# Mutating a minibinder against a bacterial rhodanese-like protein

The starting design is a helical minibinder of 77 residues with no reliably predicted position on its target, a bacterial rhodanese-like domain-containing protein. All structures and binding outcomes here come from computation, not from measurement.

Target sequence: MKDTTVKNIETVSTEELVIRLQQNPELQLWNVLTSEYYSNENIKGSRHVPLDQIGRELADKNLPRNTEIIVYCAGPECPQSGTAAQKLQALGYTNVKAYEGGLEEWEAAGHSIEKEKQQSAACH

Starting binder: QNKLSSKELRESYIKRMKKIMKKLSPSKRLLMGSFLDEYFDLMSDEDFEKAFDKMLELGEKNPEEMFEYFLYVIKNL

Backbone model:
């Protein structure tokens, strides 16, 4: 595939992500899996911000354009993190990287994965 | 003359665009789709119609040119 119209995204390794999580408490680490693919699992310290809701998240939080944002999804074969990074770059965010290893590599490296139960919707 | 509501007109444009998008790579389709789901509701009707008329005109001849123009539109919102 030829990607001549979209800038290359910057990536981070698992080791780099560990460092960034420790050093920047303002880091925005997002699981960008859309609801169809989301398994209720997140890297500890991250939030679920689906690819198709990124615009809403940016508007709601009024995030500065230089905010450090790292996006990830299920693993190296998941296209959604690269797409999310490209989306953020197109929206003018200048400090965006993708963690392409995703949940798969993070867990394989022995790091914490949080499992979120569904919202408490015991009624109905 | 029957006039489509703004919403119906926009849905018609987007439907036509999505047919052309099928000729693009999966990654380009995913990127465009994610913006279509979020950003174009905020454009004025005039800006929307102008942009989408151009995108469809380009896309009928060369879907890659439609993709390039789409990114230009997004970067200038």

Mutations are always in the binder, and each round builds on the running best.

## Round 1

With L to V at position 30 in helix 2 and I to W at position 74 in helix 4, computed binding goes down. One hydrophobic side chain shrinks and another grows, but neither design docks reliably, so contacts offer no explanation. The start remains the running best.

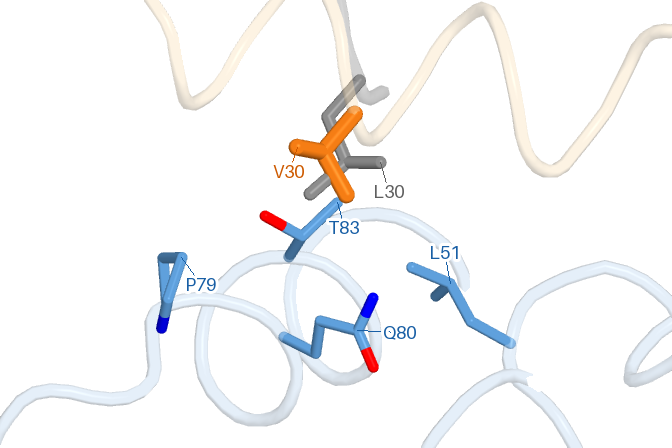
L to V at position 30, with the old side chain gray, the new one orange, and target L51, P79, Q80 and T83 blue. Here and below, any dashes link polar atoms that lie close in one sampled model; the text goes by what most predictions agree on, which may be fewer bonds.

## Round 2

Helix 2 takes L to K at position 31 and E to W at position 38, and computed binding drops. The binder gains a positive charge and trades an acid for a bulky ring, still without settling on the target. Neither mutation is kept.

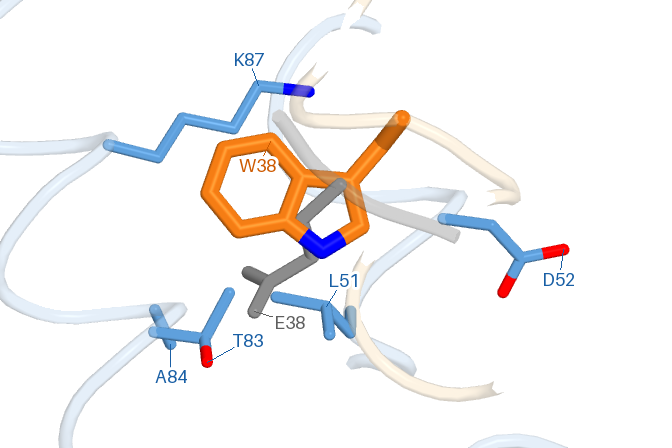
E to W at position 38 near target L51, D52 and K87, with the old binder laid onto the new pose.

## Round 3

E to D at position 38, D to Y at position 41 and I to A at position 74 together raise computed binding, giving a new running best.

The binder now docks through helix 2. Its D38 rests on target G55, hydrogen-bonds to the backbone of G55 and R56, and forms a salt bridge with K87. Binder Y41 lies against target R56, while A74 grazes target L91. The shorter acid may fit better against that backbone, and aromatic rings often pair well with arginine, but no single mutation can be credited.

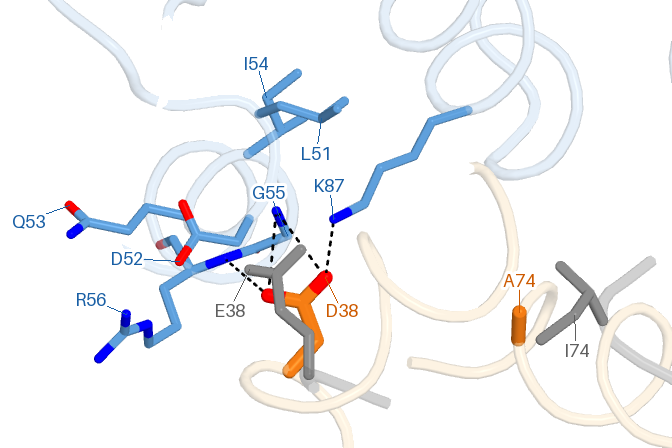
E to D at position 38 and I to A at position 74, with target residues including G55, R56 and K87.

## Round 4

After F to L at position 35 and D to P at position 37, computed binding falls, and both are discarded. Binder F35 had covered target K87 and L91, while D37 paired with target R56 despite the like charge of nearby D52. The variant has no dependable placement, possibly because it loses the ring, although proline can also strain a helix.

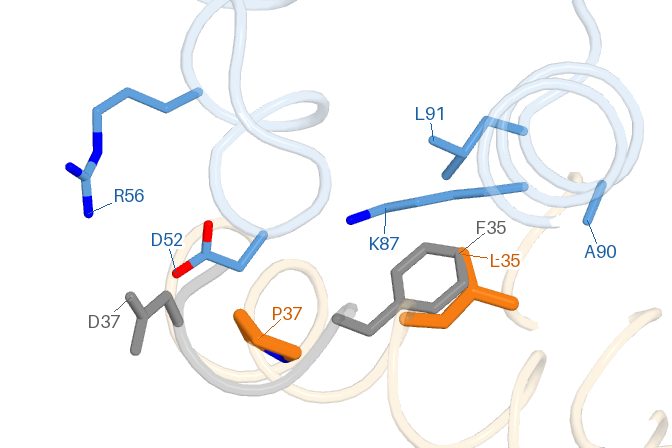
F to L at position 35 and D to P at position 37, beside target D52, R56, K87 and L91.

## Round 5

This round brings L to M at position 30 and K to A at position 75. Computed binding goes up, and both carry forward. Binder M30 sits on target P79 and T83 as leucine did, and position 75 still only brushes target A90. Binder L42 loses its packing against target A59, so the contacts do not explain the gain.

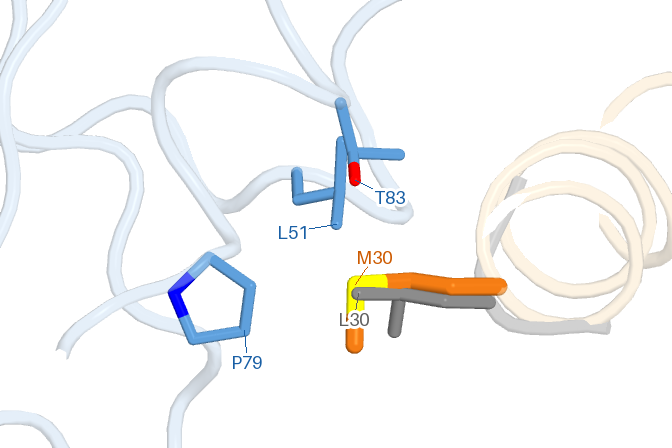
L to M at position 30, with target L51, P79 and T83.

## Round 6

L to Q at position 31, D to Q at position 38 and L to I at position 42 send computed binding sharply down. In the running best, which stays, L31 lies against target T83, Q86 and K87, and L42 skims target G55 and A59. The variant no longer docks reliably. Glutamine makes position 31 polar and removes the charge that paired D38 with target K87, and either could be costly.

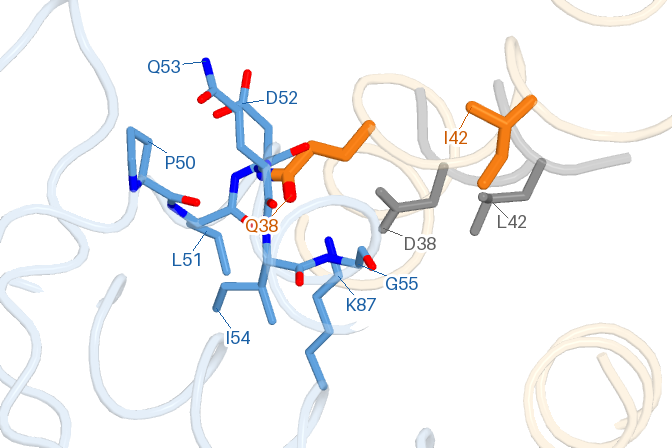
D to Q at position 38 and L to I at position 42 near target I54, G55 and K87, with the variant laid onto the earlier pose.

## Round 7

The mutations are S to Y at position 34 and E to W at position 68. Computed binding falls steeply, so neither stays. Binder S34 had nestled against target L51, with a backbone hydrogen bond to K87, whereas E68 in helix 4 had no lasting contact. Placement becomes uncertain, perhaps because tyrosine is too large for serine's space.

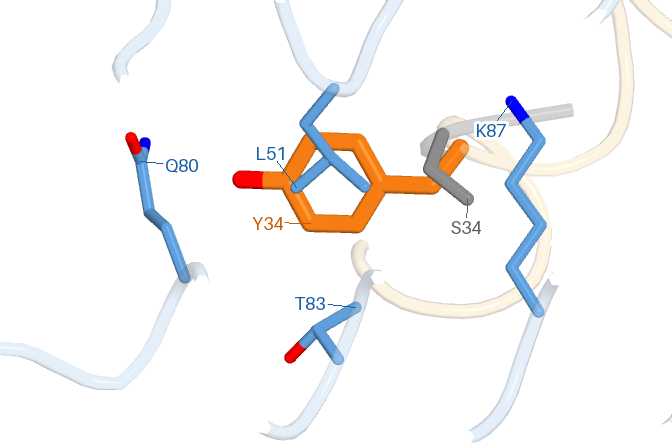
S to Y at position 34, among target L51, Q80, T83 and K87.

## Round 8

Pairing S to N at position 27 with F to Q at position 35 lowers computed binding greatly, and the pair is dropped. Binder S27 had only grazed target V6, but F35 covered target K87, A90 and L91. Putting a polar amide on that largely nonpolar surface is the likelier reason the binder loses its defined position.

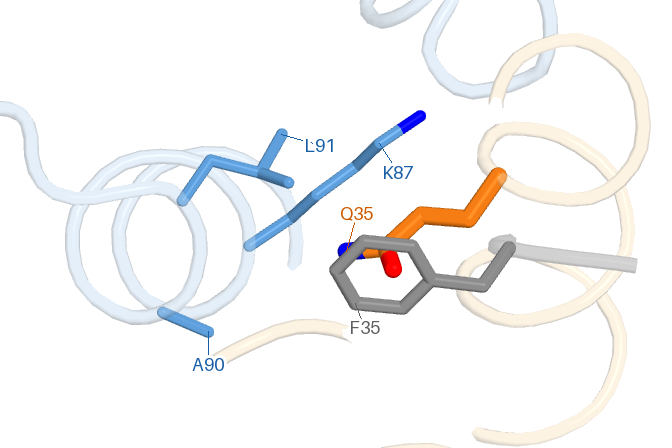
F to Q at position 35, facing target K87, A90 and L91.

## Round 9

With F to M at position 52 and the reversal A to K at position 75, computed binding goes down and the running best holds. Position 52 in helix 3 has no stable target contact with either residue. Binder K75 lightly touches target D3 as well as A90. Elsewhere, binder D38 loses its hydrogen bond to the target's R56 backbone, which may contribute to the decline.

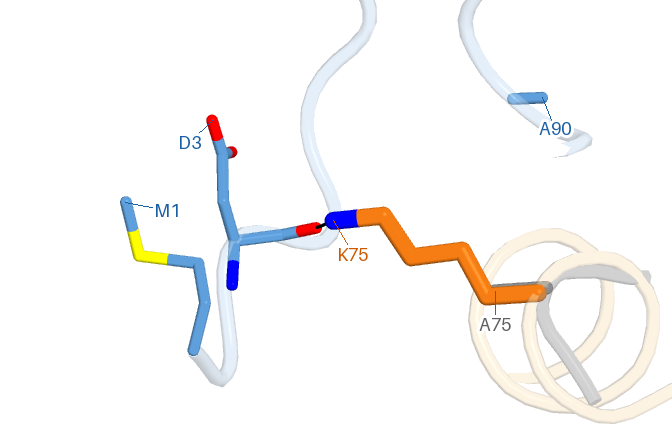
A to K at position 75, with target M1, D3 and A90.

## Round 10

Q to H at position 1 and Y to F at position 39 lift computed binding by a large margin, and both join the running best.

Neither the terminal residue nor position 39 in helix 2 keeps a contact with the target, before or after. However, binder D38 gains a salt bridge with target R56, and L42 again rests on target A59. The effect seems indirect, perhaps a small shift in how helix 2 sits, and the two contributions cannot be separated.

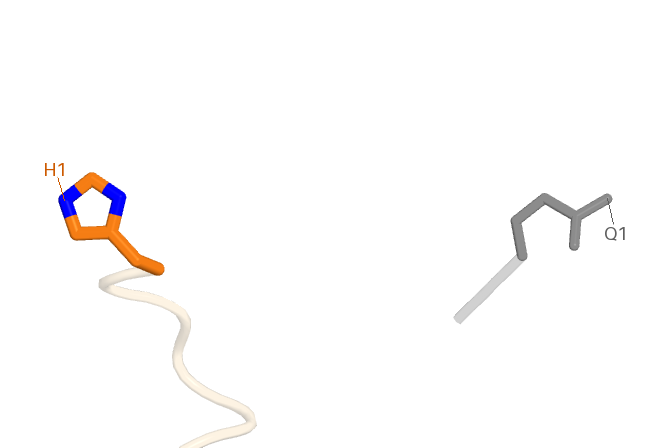
Q to H at position 1, with the old binder laid onto the new pose and no target residue near enough to draw.

## Round 11

Three mutations arrive together: P to M at position 26, Y to D at position 41 and P to A at position 63. Computed binding drops heavily, and none is kept. Positions 26 and 63 make no persistent contact in either design. Binder D41 gives up tyrosine's contact with target R56, D38 loses its salt bridge to that arginine, and L42 loses its packing on target R56 and A59. This suggests that Y41 may help support its neighbours.

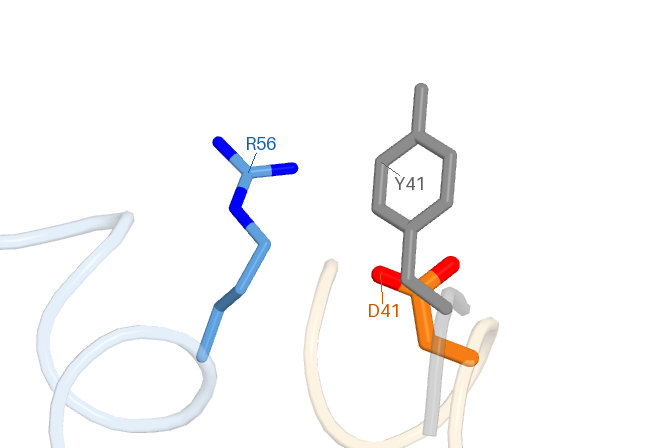
Y to D at position 41, beside target R56.

## Round 12

L to Y at position 31, S to E at position 34 and F to Y at position 35 take computed binding far down and are set aside. All three original residues meet target K87, and the variant has no clear docking position. Larger, more polar side chains probably fit this closely packed patch poorly.

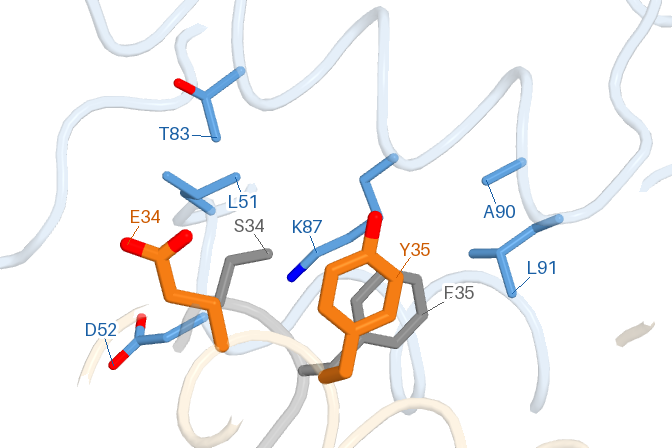
S to E at position 34 and F to Y at position 35, with target residues including L51, D52, K87 and L91.

## Round 13

Following L to T at position 31, F to V at position 35 and D to T at position 38, computed binding plunges. The running best is unchanged. The variant cannot be placed reliably, and it lacks both the larger hydrophobic groups around target K87 and the acid that bridged R56 and K87. All three replacements are also beta-branched, which tends to weaken helices.

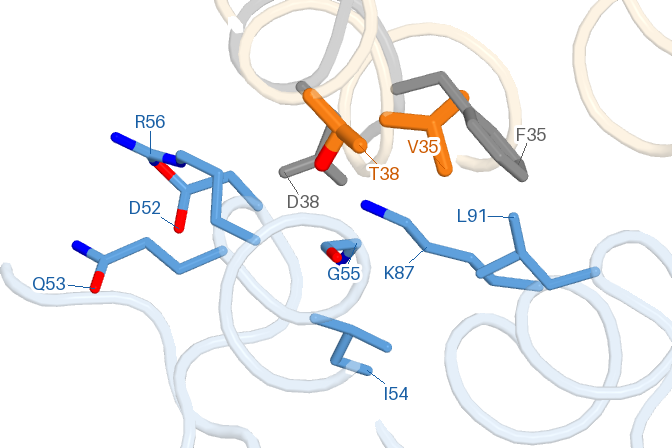
D to T at position 38 and F to V at position 35 near target G55, R56, K87 and L91, with the variant laid onto the earlier pose.

## Round 14

K to R at position 18, D to P at position 37 and Y to E at position 41 leave computed binding about level, so the running best stays.

Position 18 in helix 1 remains without a stable contact. Binder P37 removes an acid near target D52 and just brushes D52 and R56, while E41 lies against target R56 as tyrosine did. Glutamate's extra length may preserve the contact that aspartate lost in round 11. Proline is tolerated in this combination, which points toward position 35 as the problem in round 4.

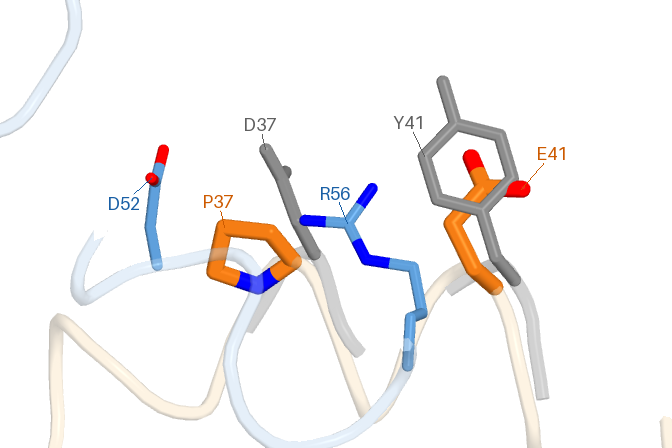
D to P at position 37 and Y to E at position 41, next to target D52 and R56.

## Round 15

When F to L at position 35 accompanies Y to E at position 41, computed binding goes down sharply, and both are rejected. The arrangement that put F35 on target K87, A90 and L91 and Y41 on target R56 is no longer reliably predicted. Since E41 is tolerated in round 14, the missing phenyl ring is the stronger suspect.

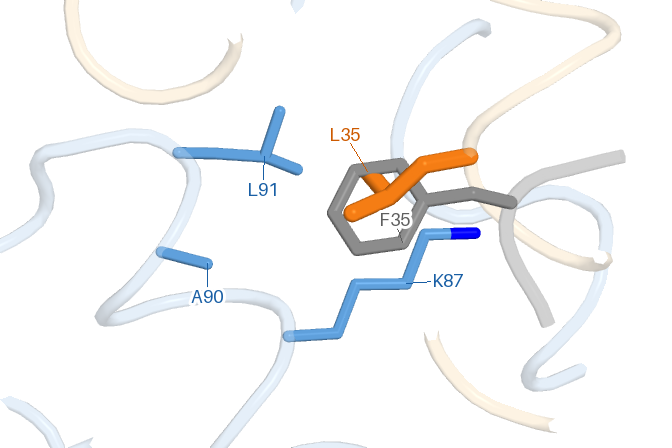
F to L at position 35, with target K87, A90 and L91.

## Round 16

L to I at position 31 and F to M at position 35 produce a large fall in computed binding, and neither is retained. The original pair spans target T83, Q86, K87, A90 and L91, whereas the variant finds no settled position. Both replacements are hydrophobic, so shape appears to matter as well.

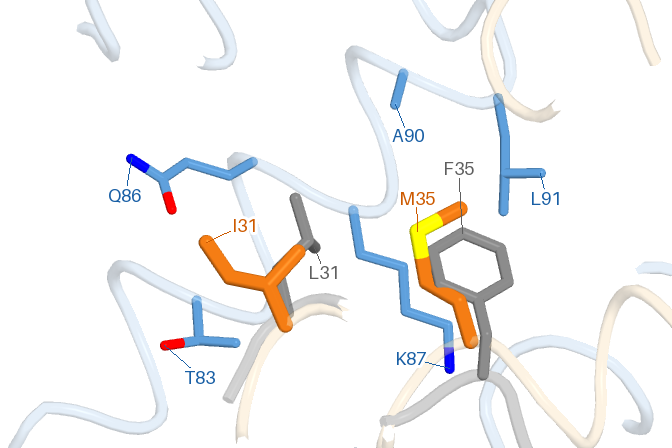
F to M at position 35 and L to I at position 31, along target T83, Q86, K87, A90 and L91.

## The overall best design

The design from round 10 is the overall best, with computed binding far above the start and a confidently predicted interface. It carries H1, M30, D38, F39, Y41, A74 and A75.

Final binder: HNKLSSKELRESYIKRMKKIMKKLSPSKRMLMGSFLDDFFYLMSDEDFEKAFDKMLELGEKNPEEMFEYFLYVAANL

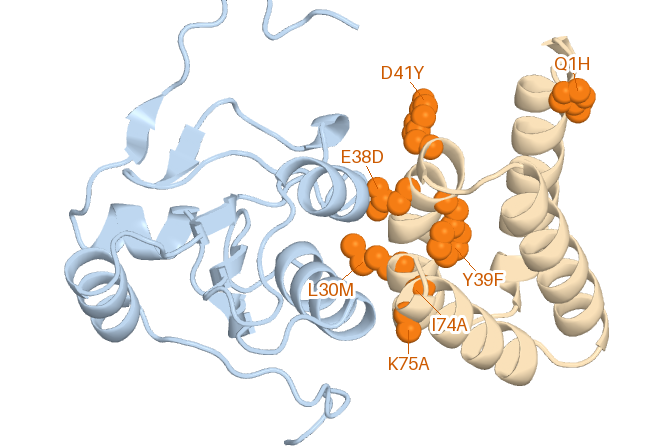
The whole final complex, with the target pale blue, the binder pale orange, and side chains that differ from the start as orange spheres.

## What this target wants from a binder

The predictions favor an interface carried by helix 2. Its hydrophobic part places M30 on target P79, Q80 and T83, L31 on target T83, Q86 and K87, and F35 on target K87, A90 and L91. The binder's terminal L77 also meets L91, and a small S34 fits against target L51.

Further along the helix, they favor a short acid at position 38, reaching the target backbone at G55 and R56 and the charges of R56 and K87. Position 41 appears to need enough reach to lie against target R56, as tyrosine and glutamate do, while L42 covers target R56 and A59. Residues outside the interface also count, as the H1 and F39 pair shows.

The predictions argue against replacing L31 or F35, even with other hydrophobic residues, enlarging S34, or removing the charge at position 38. Every variant with such a change has lower computed binding, although each also carries other mutations.